# Tuning a nanobody against a bacterial DUF1905 protein

The surface that this nanobody covers on its target, a bacterial DUF1905 domain-containing protein, is rich in aromatic side chains. They lie on strands and adjoining loops, with charged residues nearby.

Target sequence: MIDLNYEFEAELWPYYFQTAVEGPAPATPWVFLTMPAEASDEIRFFKKTRTGFGSVKLTITIGATTWKTSGFPSKEHNAFIIPVKKDVRKAEGITLGDRVAVQVHVALDPF

Starting nanobody: DVQLQASGGGSVQAGGSLRLSCVASQNILDFLMMGWYRQVPGSQRERVALINLDDGRYAGSVEGRFTISRDNAKNSIYLQMNNLKPEDSAVYYCRAESADTYWGQGTQVTVSS

A model of the two together, with the target as the first chain:
Amino acid sequence: MIDLNYEFEAELWPYYFQTAVEGPAPATPWVFLTMPAEASDEIRFFKKTRTGFGSVKLTITIGATTWKTSGFPSKEHNAFIIPVKKDVRKAEGITLGDRVAVQVHVALDPF
Amino acid sequence: DVQLQASGGGSVQAGGSLRLSCVASQNILDFLMMGWYRQVPGSQRERVALINLDDGRYAGSVEGRFTISRDNAKNSIYLQMNNLKPEDSAVYYCRAESADTYWGQGTQVTVSS
Repeated sequence: MIDLNYEFEAELWPYYFQTAVEGPAPATPWVFLTMPAEASDEIRFFKKTRTGFGSVKLTITIGATTWKTSGFPSKEHNAFIIPVKKDVRKAEGITLGDRVAVQVHVALDPF
Repeated sequence: DVQLQASGGGSVQAGGSLRLSCVASQNILDFLMMGWYRQVPGSQRERVALINLDDGRYAGSVEGRFTISRDNAKNSIYLQMNNLKPEDSAVYYCRAESADTYWGQGTQVTVSS
């Protein structure tokens, strides 16, 4: 078991779908933050070839709230992006555009 | 490769209901999001409903009538379409998003007035 721990600040940003081609955007976009590129590279290095497109299960803490979710690879950001669900945003009083301190724990099978 | 198999289309009278299914060849928890799109001949493919790990989003024209859902054990998402209207007639496509975008084959929905 390989345990990776990261601390960083990240901005909450709105995930938009291809609105100009696919019609109007939803009224309430999903909210994401982006892992630093260096952390993303390290995770990809320790992660072997996998089915499931390189997503990674992680435990994330913002403020007093800790929850489990996934980091998803993003070619655009050259990094993993992480959804920040509504319940967490309510509990922490955070919204789009806020910069937040983030702690991430990733437990990887070494093989 | 990711395979998405869409089904459940058919013909129905206005006011009726249909349920679309999309089964993925892999664990759907690995997708950033999945969803349903539709296309009529001569038009661009348009977004109908999307679902991520937590919740769904809908096009305004279907909100309140359509419900997207997922069954992780069956690697499937569904679109429950209630109170169907003739303008809902289209080929419906399943989409899954990760680092790449994947599309299923379409399933035809036809709503008669």

No binding experiment was done, so every structure and outcome here is a prediction. Residues are numbered sequentially along each chain, without an antibody numbering scheme.

At the start, the binder's CDR1 and CDR2 loops covered target Tyr15, Phe17, Trp30, Phe32 and Phe72. CDR3 reached target Lys75, and binder Arg47 and Arg95 formed salt bridges with target Glu22. Each new design was built on, and compared with, the best design so far.

## Design 1: L50F

The thing to know about L50F is that it greatly weakened the predicted interaction. In CDR2, binder Leu50 had rested against target Phe17; with phenylalanine there, the nanobody could not be placed reliably. The larger, rigid ring probably lacked room, and leucine stayed.

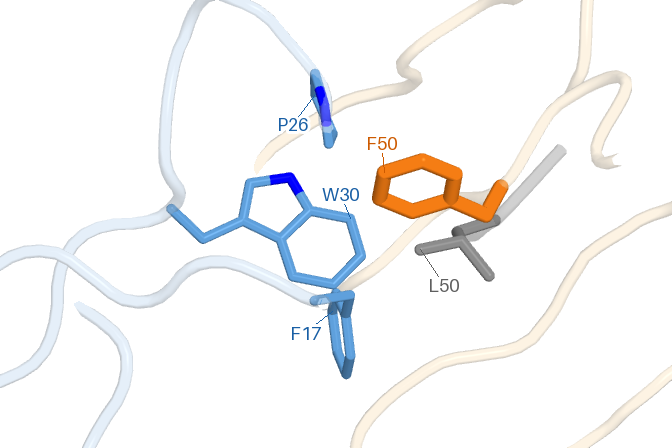
L50F near target Phe17, Pro26 and Trp30, with the old side chain gray, the new one orange and target residues blue. Here and below, any dashes link polar atoms that lie close in one sampled model; a bond that most other predictions lack is treated as absent in the text.

## Design 2: D30A+N52L

In silico, D30A+N52L raised affinity. In CDR1, binder Asp30 had hydrogen-bonded to target Ser55, which alanine only grazed. In CDR2, Asn52 had touched target Trp30, while leucine reached Phe32 as well. The pose shifted, bringing binder Leu50 and Asp55 against target Trp30 and loosening other contacts.

A nonpolar side chain plausibly suited those rings better than an amide, though neither mutation was tested alone. Both were carried forward.

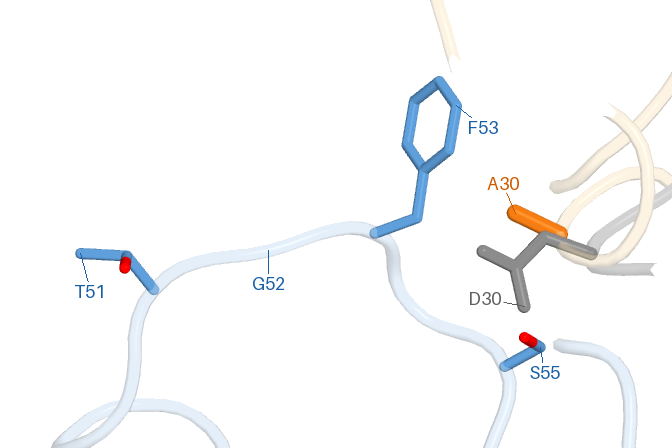
D30A with target Thr51, Gly52, Phe53 and Ser55.

## Design 3: L32M+D55N

Our calculations indicated that L32M+D55N strongly disfavored complex formation. Methionine in CDR1 kept leucine's contacts with target Phe32 and Phe72. In CDR2, however, Asn55 lost aspartate's hydrogen bond and packing with target Trp30, and the pose shifted. That loss seemed the likelier cause, and the pair was dropped.

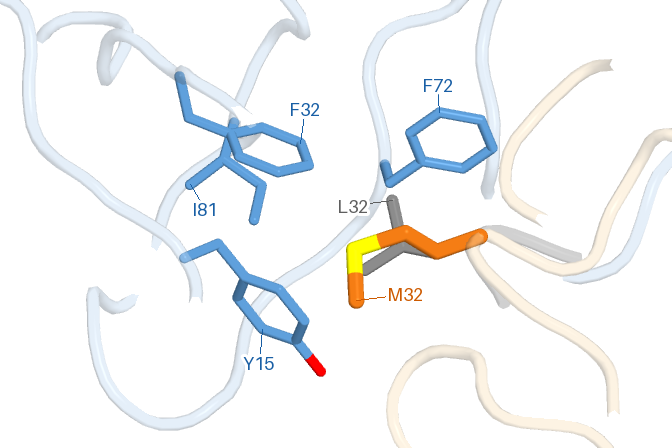
L32M among target Tyr15, Phe32, Phe72 and Ile81.

## Design 4: D55S+R57I

Swapped into the best design so far, D55S+R57I severely impaired predicted binding, leaving no dependable pose. Both CDR2 residues had touched target Trp30. Binder Arg57 had also lain against target Phe17 and Thr28, hydrogen-bonding to the Thr28 backbone. Isoleucine's side chain cannot donate that bond and serine is shorter than aspartate, so either mutation could have been responsible.

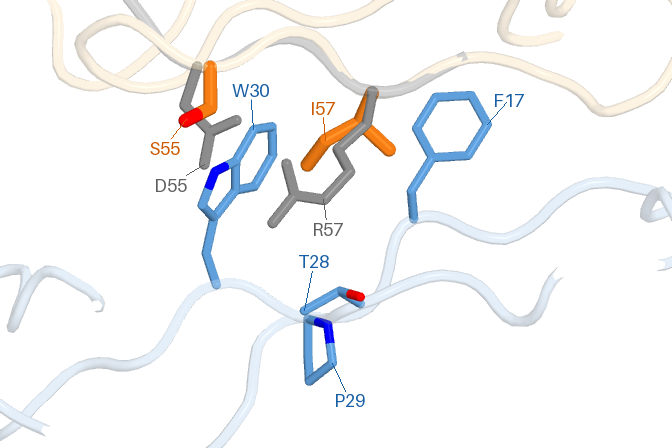
D55S+R57I overlaid on the earlier pose, with target Phe17, Thr28, Pro29 and Trp30.

## Design 5: L52I+R57L

L52I+R57L sharply weakened computed binding, and no trustworthy complex emerged. Isoleucine branches closer to the backbone than leucine, which may have spoiled the fit of binder position 52 against target Trp30 and Phe32. Leucine at 57 offered nonpolar bulk without arginine's reach or hydrogen bonding. Neither was kept.

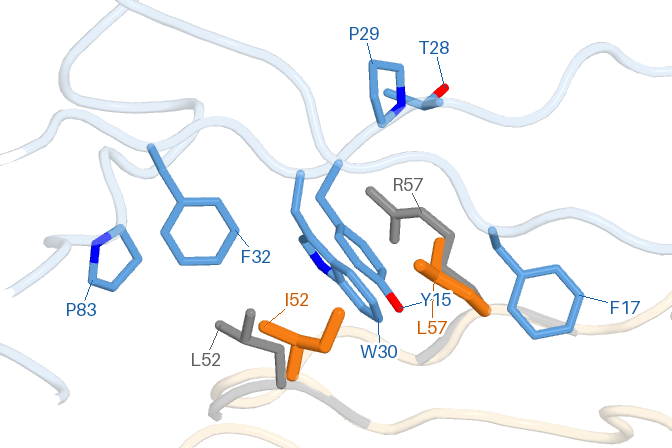
L52I+R57L overlaid on the earlier pose, with target Tyr15, Phe17, Thr28, Pro29, Trp30, Phe32 and Pro83.

## Design 6: L52M+D55E

The thing to know about L52M+D55E is that it weakened the modelled interaction. Binder Met52 kept leucine's contacts, reached target Tyr15 and used its backbone to hydrogen-bond to target Trp30. Yet binder Glu55 scarcely met Trp30, and binder Met33 lost touch with it. Keeping the negative charge was apparently not enough at position 55, and the pair was discarded.

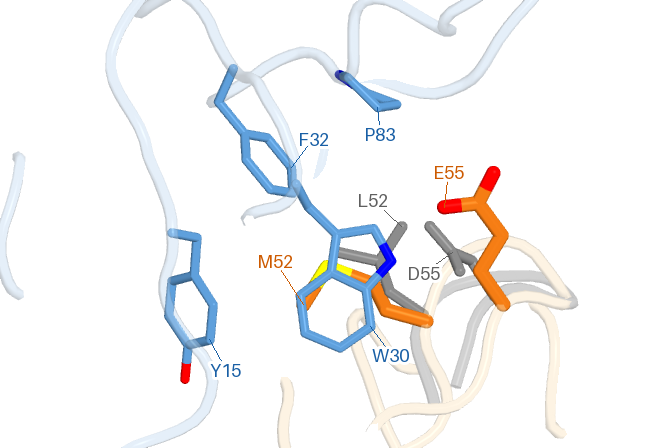
L52M+D55E beside target Tyr15, Trp30, Phe32 and Pro83.

## Design 7: A30D+M33D

In silico, A30D+M33D lowered affinity substantially. Binder Asp30 regained its hydrogen bond to target Ser55 and touched Phe53. Also in CDR1, Asp33 traded methionine's packing against target Tyr15 and Trp30 for a hydrogen bond to Tyr15, while binder Ala99 lost its contacts. Placing a charge among aromatic rings probably cost more than the new bonds repaid.

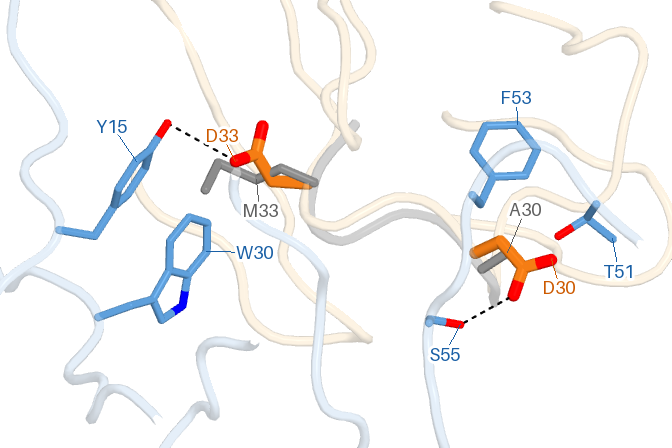
A30D+M33D with target Tyr15, Trp30, Thr51, Phe53 and Ser55.

## Design 8: D55I+D100S

Our calculations indicated that D55I+D100S heavily disfavored the complex, whose geometry became uncertain. The mutations removed the side chain that hydrogen-bonded to target Trp30 and the CDR3 charge that paired with target Lys75. Either loss might explain the result, and both aspartates stayed.

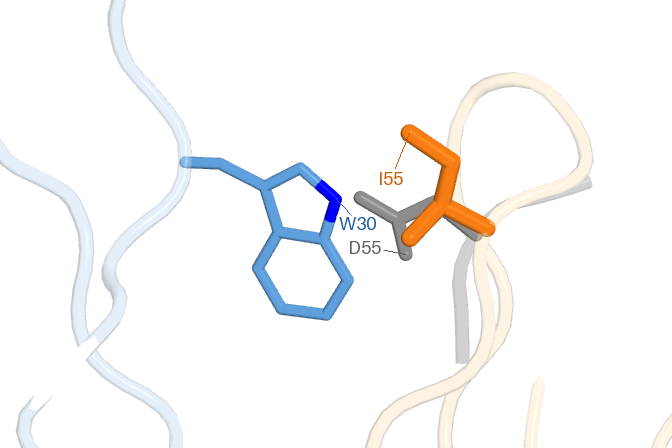
D55I next to target Trp30.

## Design 9: L50A

Introduced into the best design so far, L50A boosted predicted binding and was kept. Although smaller than leucine, binder Ala50 still touched target Phe17 and Trp30. Binder Asp55 now bonded to Trp30 through its backbone instead, binder Leu53 reached target Pro83, and binder Ala99 lost contact with target Lys75. Together with L50F, this suggested a tight spot where less bulk let CDR2 settle better.

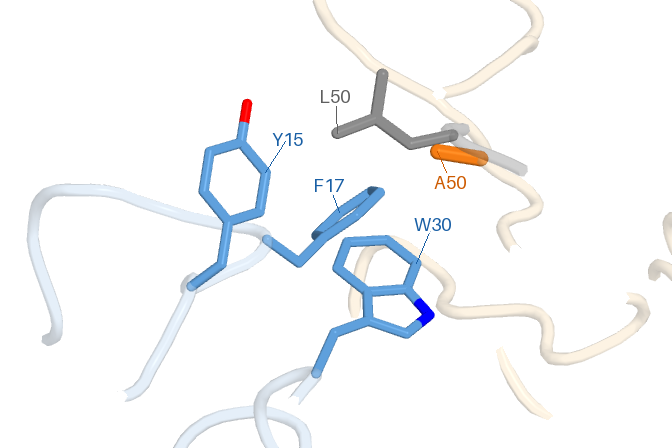
L50A near target Tyr15, Phe17 and Trp30.

## Design 10: Y58R

Y58R greatly weakened predicted binding, with no reliable placement for the nanobody. Binder Tyr58 had only brushed target Phe17, so direct contacts did not explain the result. The tyrosine may have supported the shape of CDR2, and it was retained.

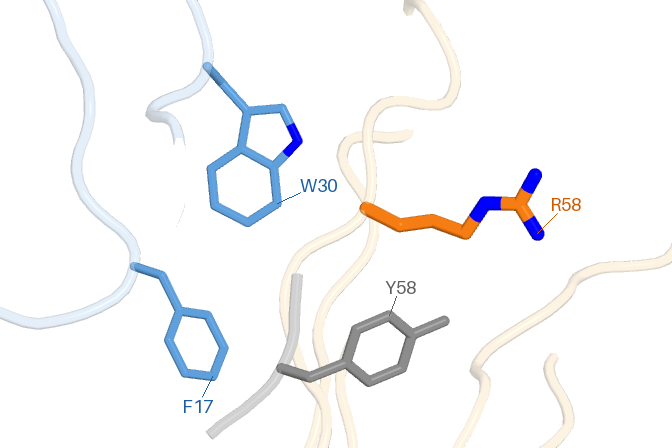
Y58R overlaid on the earlier pose, with target Phe17 and Trp30.

## Design 11: R57S+A99L

The thing to know about R57S+A99L is that it markedly weakened the computed interaction. Binder Ser57 still touched target Phe17 and Trp30 but lost arginine's hydrogen bonds to the backbone of target Thr28 and Pro29. In CDR3, Leu99 kept alanine's contact with target Pro73 and added Lys75. The lost bonds probably outweighed that gain, and the pair was dropped.

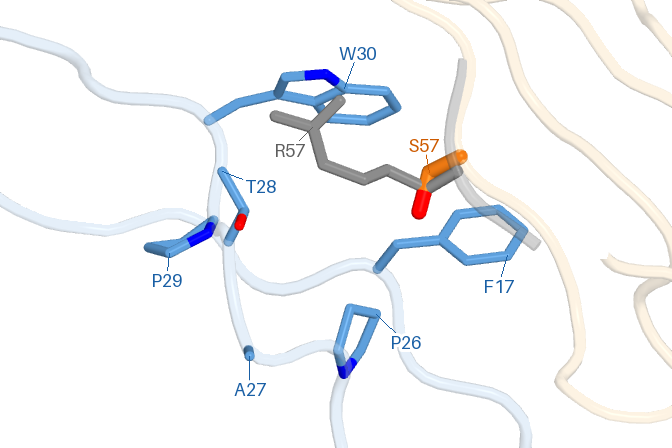
R57S with target Phe17, Pro26, Ala27, Thr28, Pro29 and Trp30.

## Design 12: Y102R

In silico, Y102R lowered affinity steeply. In CDR3, binder Tyr102 had lightly touched target Phe53, whereas arginine found no lasting partner. Binder Gln26 and Ala30 also lost contact with Phe53, suggesting that the tyrosine, which stayed, helped organize this edge of the interface.

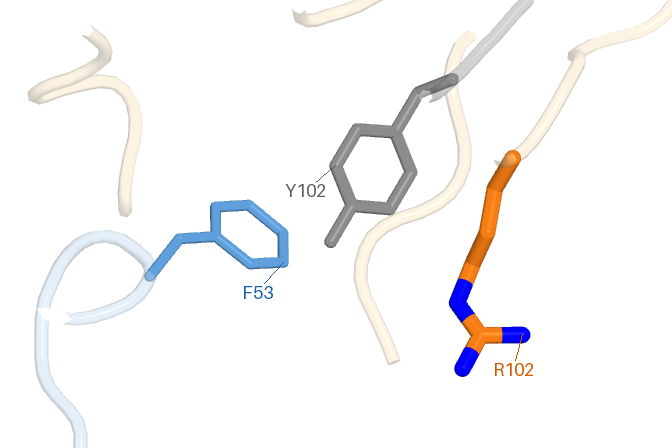
Y102R beside target Phe53.

## Design 13: L32M+A99D

Our calculations indicated that L32M+A99D favored complex formation. Binder Met32 added target Tyr15 to leucine's contacts with Phe32 and Phe72. Binder Asp99 exchanged alanine's contact with target Pro73 for Ser74 and Lys75, hydrogen-bonding to the Lys75 backbone. Elsewhere, binder Leu29 gained a backbone hydrogen bond to target Ser55.

Flexible methionine may have fitted the rings well, and an acid plausibly suited the lysine's surroundings. Their shares could not be separated, and both were kept. L32M had also appeared in Design 3, a reminder that a pair's outcome is no verdict on each member.

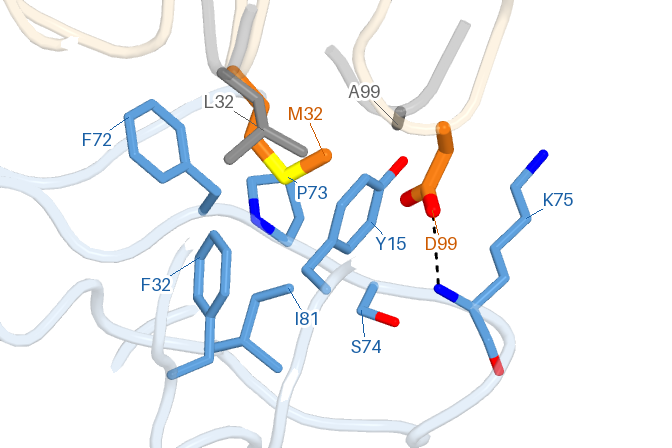
L32M+A99D with target Tyr15, Phe32, Phe72, Pro73, Ser74, Lys75 and Ile81.

## Design 14: A50P+R57K

Placed in the best design so far, A50P+R57K badly impaired modelled binding. The nanobody adopted a different pose, in which binder Pro50 had no steady contact and binder Lys57 sat near the like charge of target Lys75. Proline may have distorted the backbone, and lysine lacks arginine's broad hydrogen-bonding tip. Neither was kept.

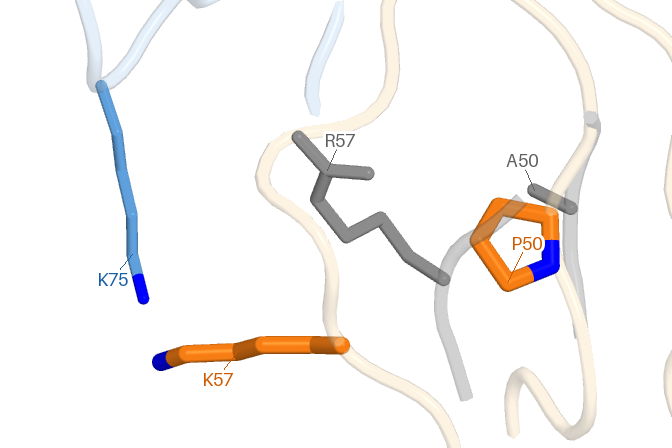
A50P+R57K with target Lys75, the old binder overlaid on the new pose.

## Design 15: D55Y+R57N

D55Y+R57N drastically weakened predicted binding, and no credible pose was found. Tyrosine may have crowded target Trp30, while asparagine was probably too short to replace the bonds from binder Arg57 to the target's Thr28 and Pro29 backbone. Both original residues stayed.

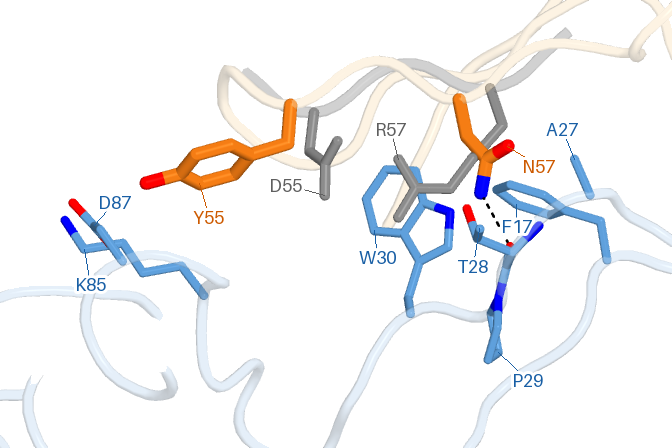
D55Y+R57N with target Phe17, Ala27, Thr28, Pro29, Trp30, Lys85 and Asp87.

## Design 16: A50P+E97M

The thing to know about A50P+E97M is that it greatly weakened the predicted interaction, leaving the pose unresolved. In CDR3, binder Glu97 had hydrogen-bonded to target Tyr15, a role that methionine fills poorly. Proline at binder position 50 was again a suspect, so the blame could not be assigned.

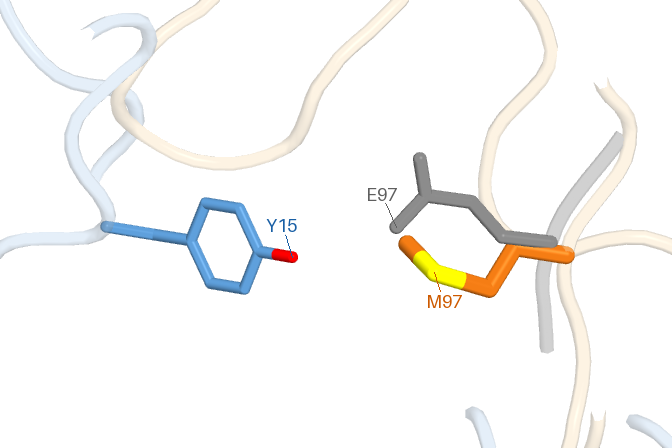
E97M overlaid on the earlier pose, with target Tyr15.

## What this target wants from a binder

Design 13 was the best overall, carrying D30A+L32M+L50A+N52L+A99D. It was predicted to bind far better than the starting nanobody, with a confidently modelled interface.

Final nanobody: DVQLQASGGGSVQAGGSLRLSCVASQNILAFMMMGWYRQVPGSQRERVAAILLDDGRYAGSVEGRFTISRDNAKNSIYLQMNNLKPEDSAVYYCRAESDDTYWGQGTQVTVSS

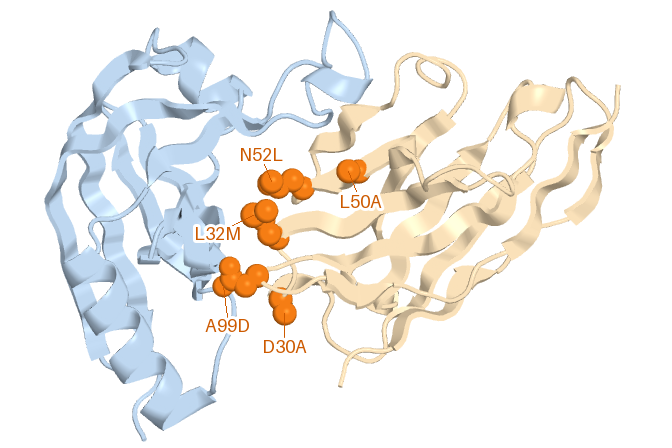
The final complex, with the target pale blue, the binder pale orange and side chains that differ from the start as orange spheres.

The predictions favored well-fitted nonpolar side chains over target Tyr15, Phe17, Trp30, Phe32 and Phe72. The binder supplied methionine at 32 and 33, leucine at 52 and 53, and a small alanine at 50.

Around that core, they favored specific polar partners: binder Asp55 against target Trp30, Arg57 reaching the target's Thr28 and Pro29 backbone, Glu97 at target Tyr15, and Asp99 and Asp100 beside target Lys75. Every design that replaced binder Asp55 or Arg57 fared worse, although each carried a second mutation. The starting salt bridges to target Glu22 were absent from the final model, so they appeared dispensable.

On the binder, the predictions argued against a bulky ring at 50 and against arginine in place of Tyr58 or Tyr102, despite those tyrosines' slight contacts. Less certainly, because these came only in pairs, they also disfavored proline at 50 and an acid at 33.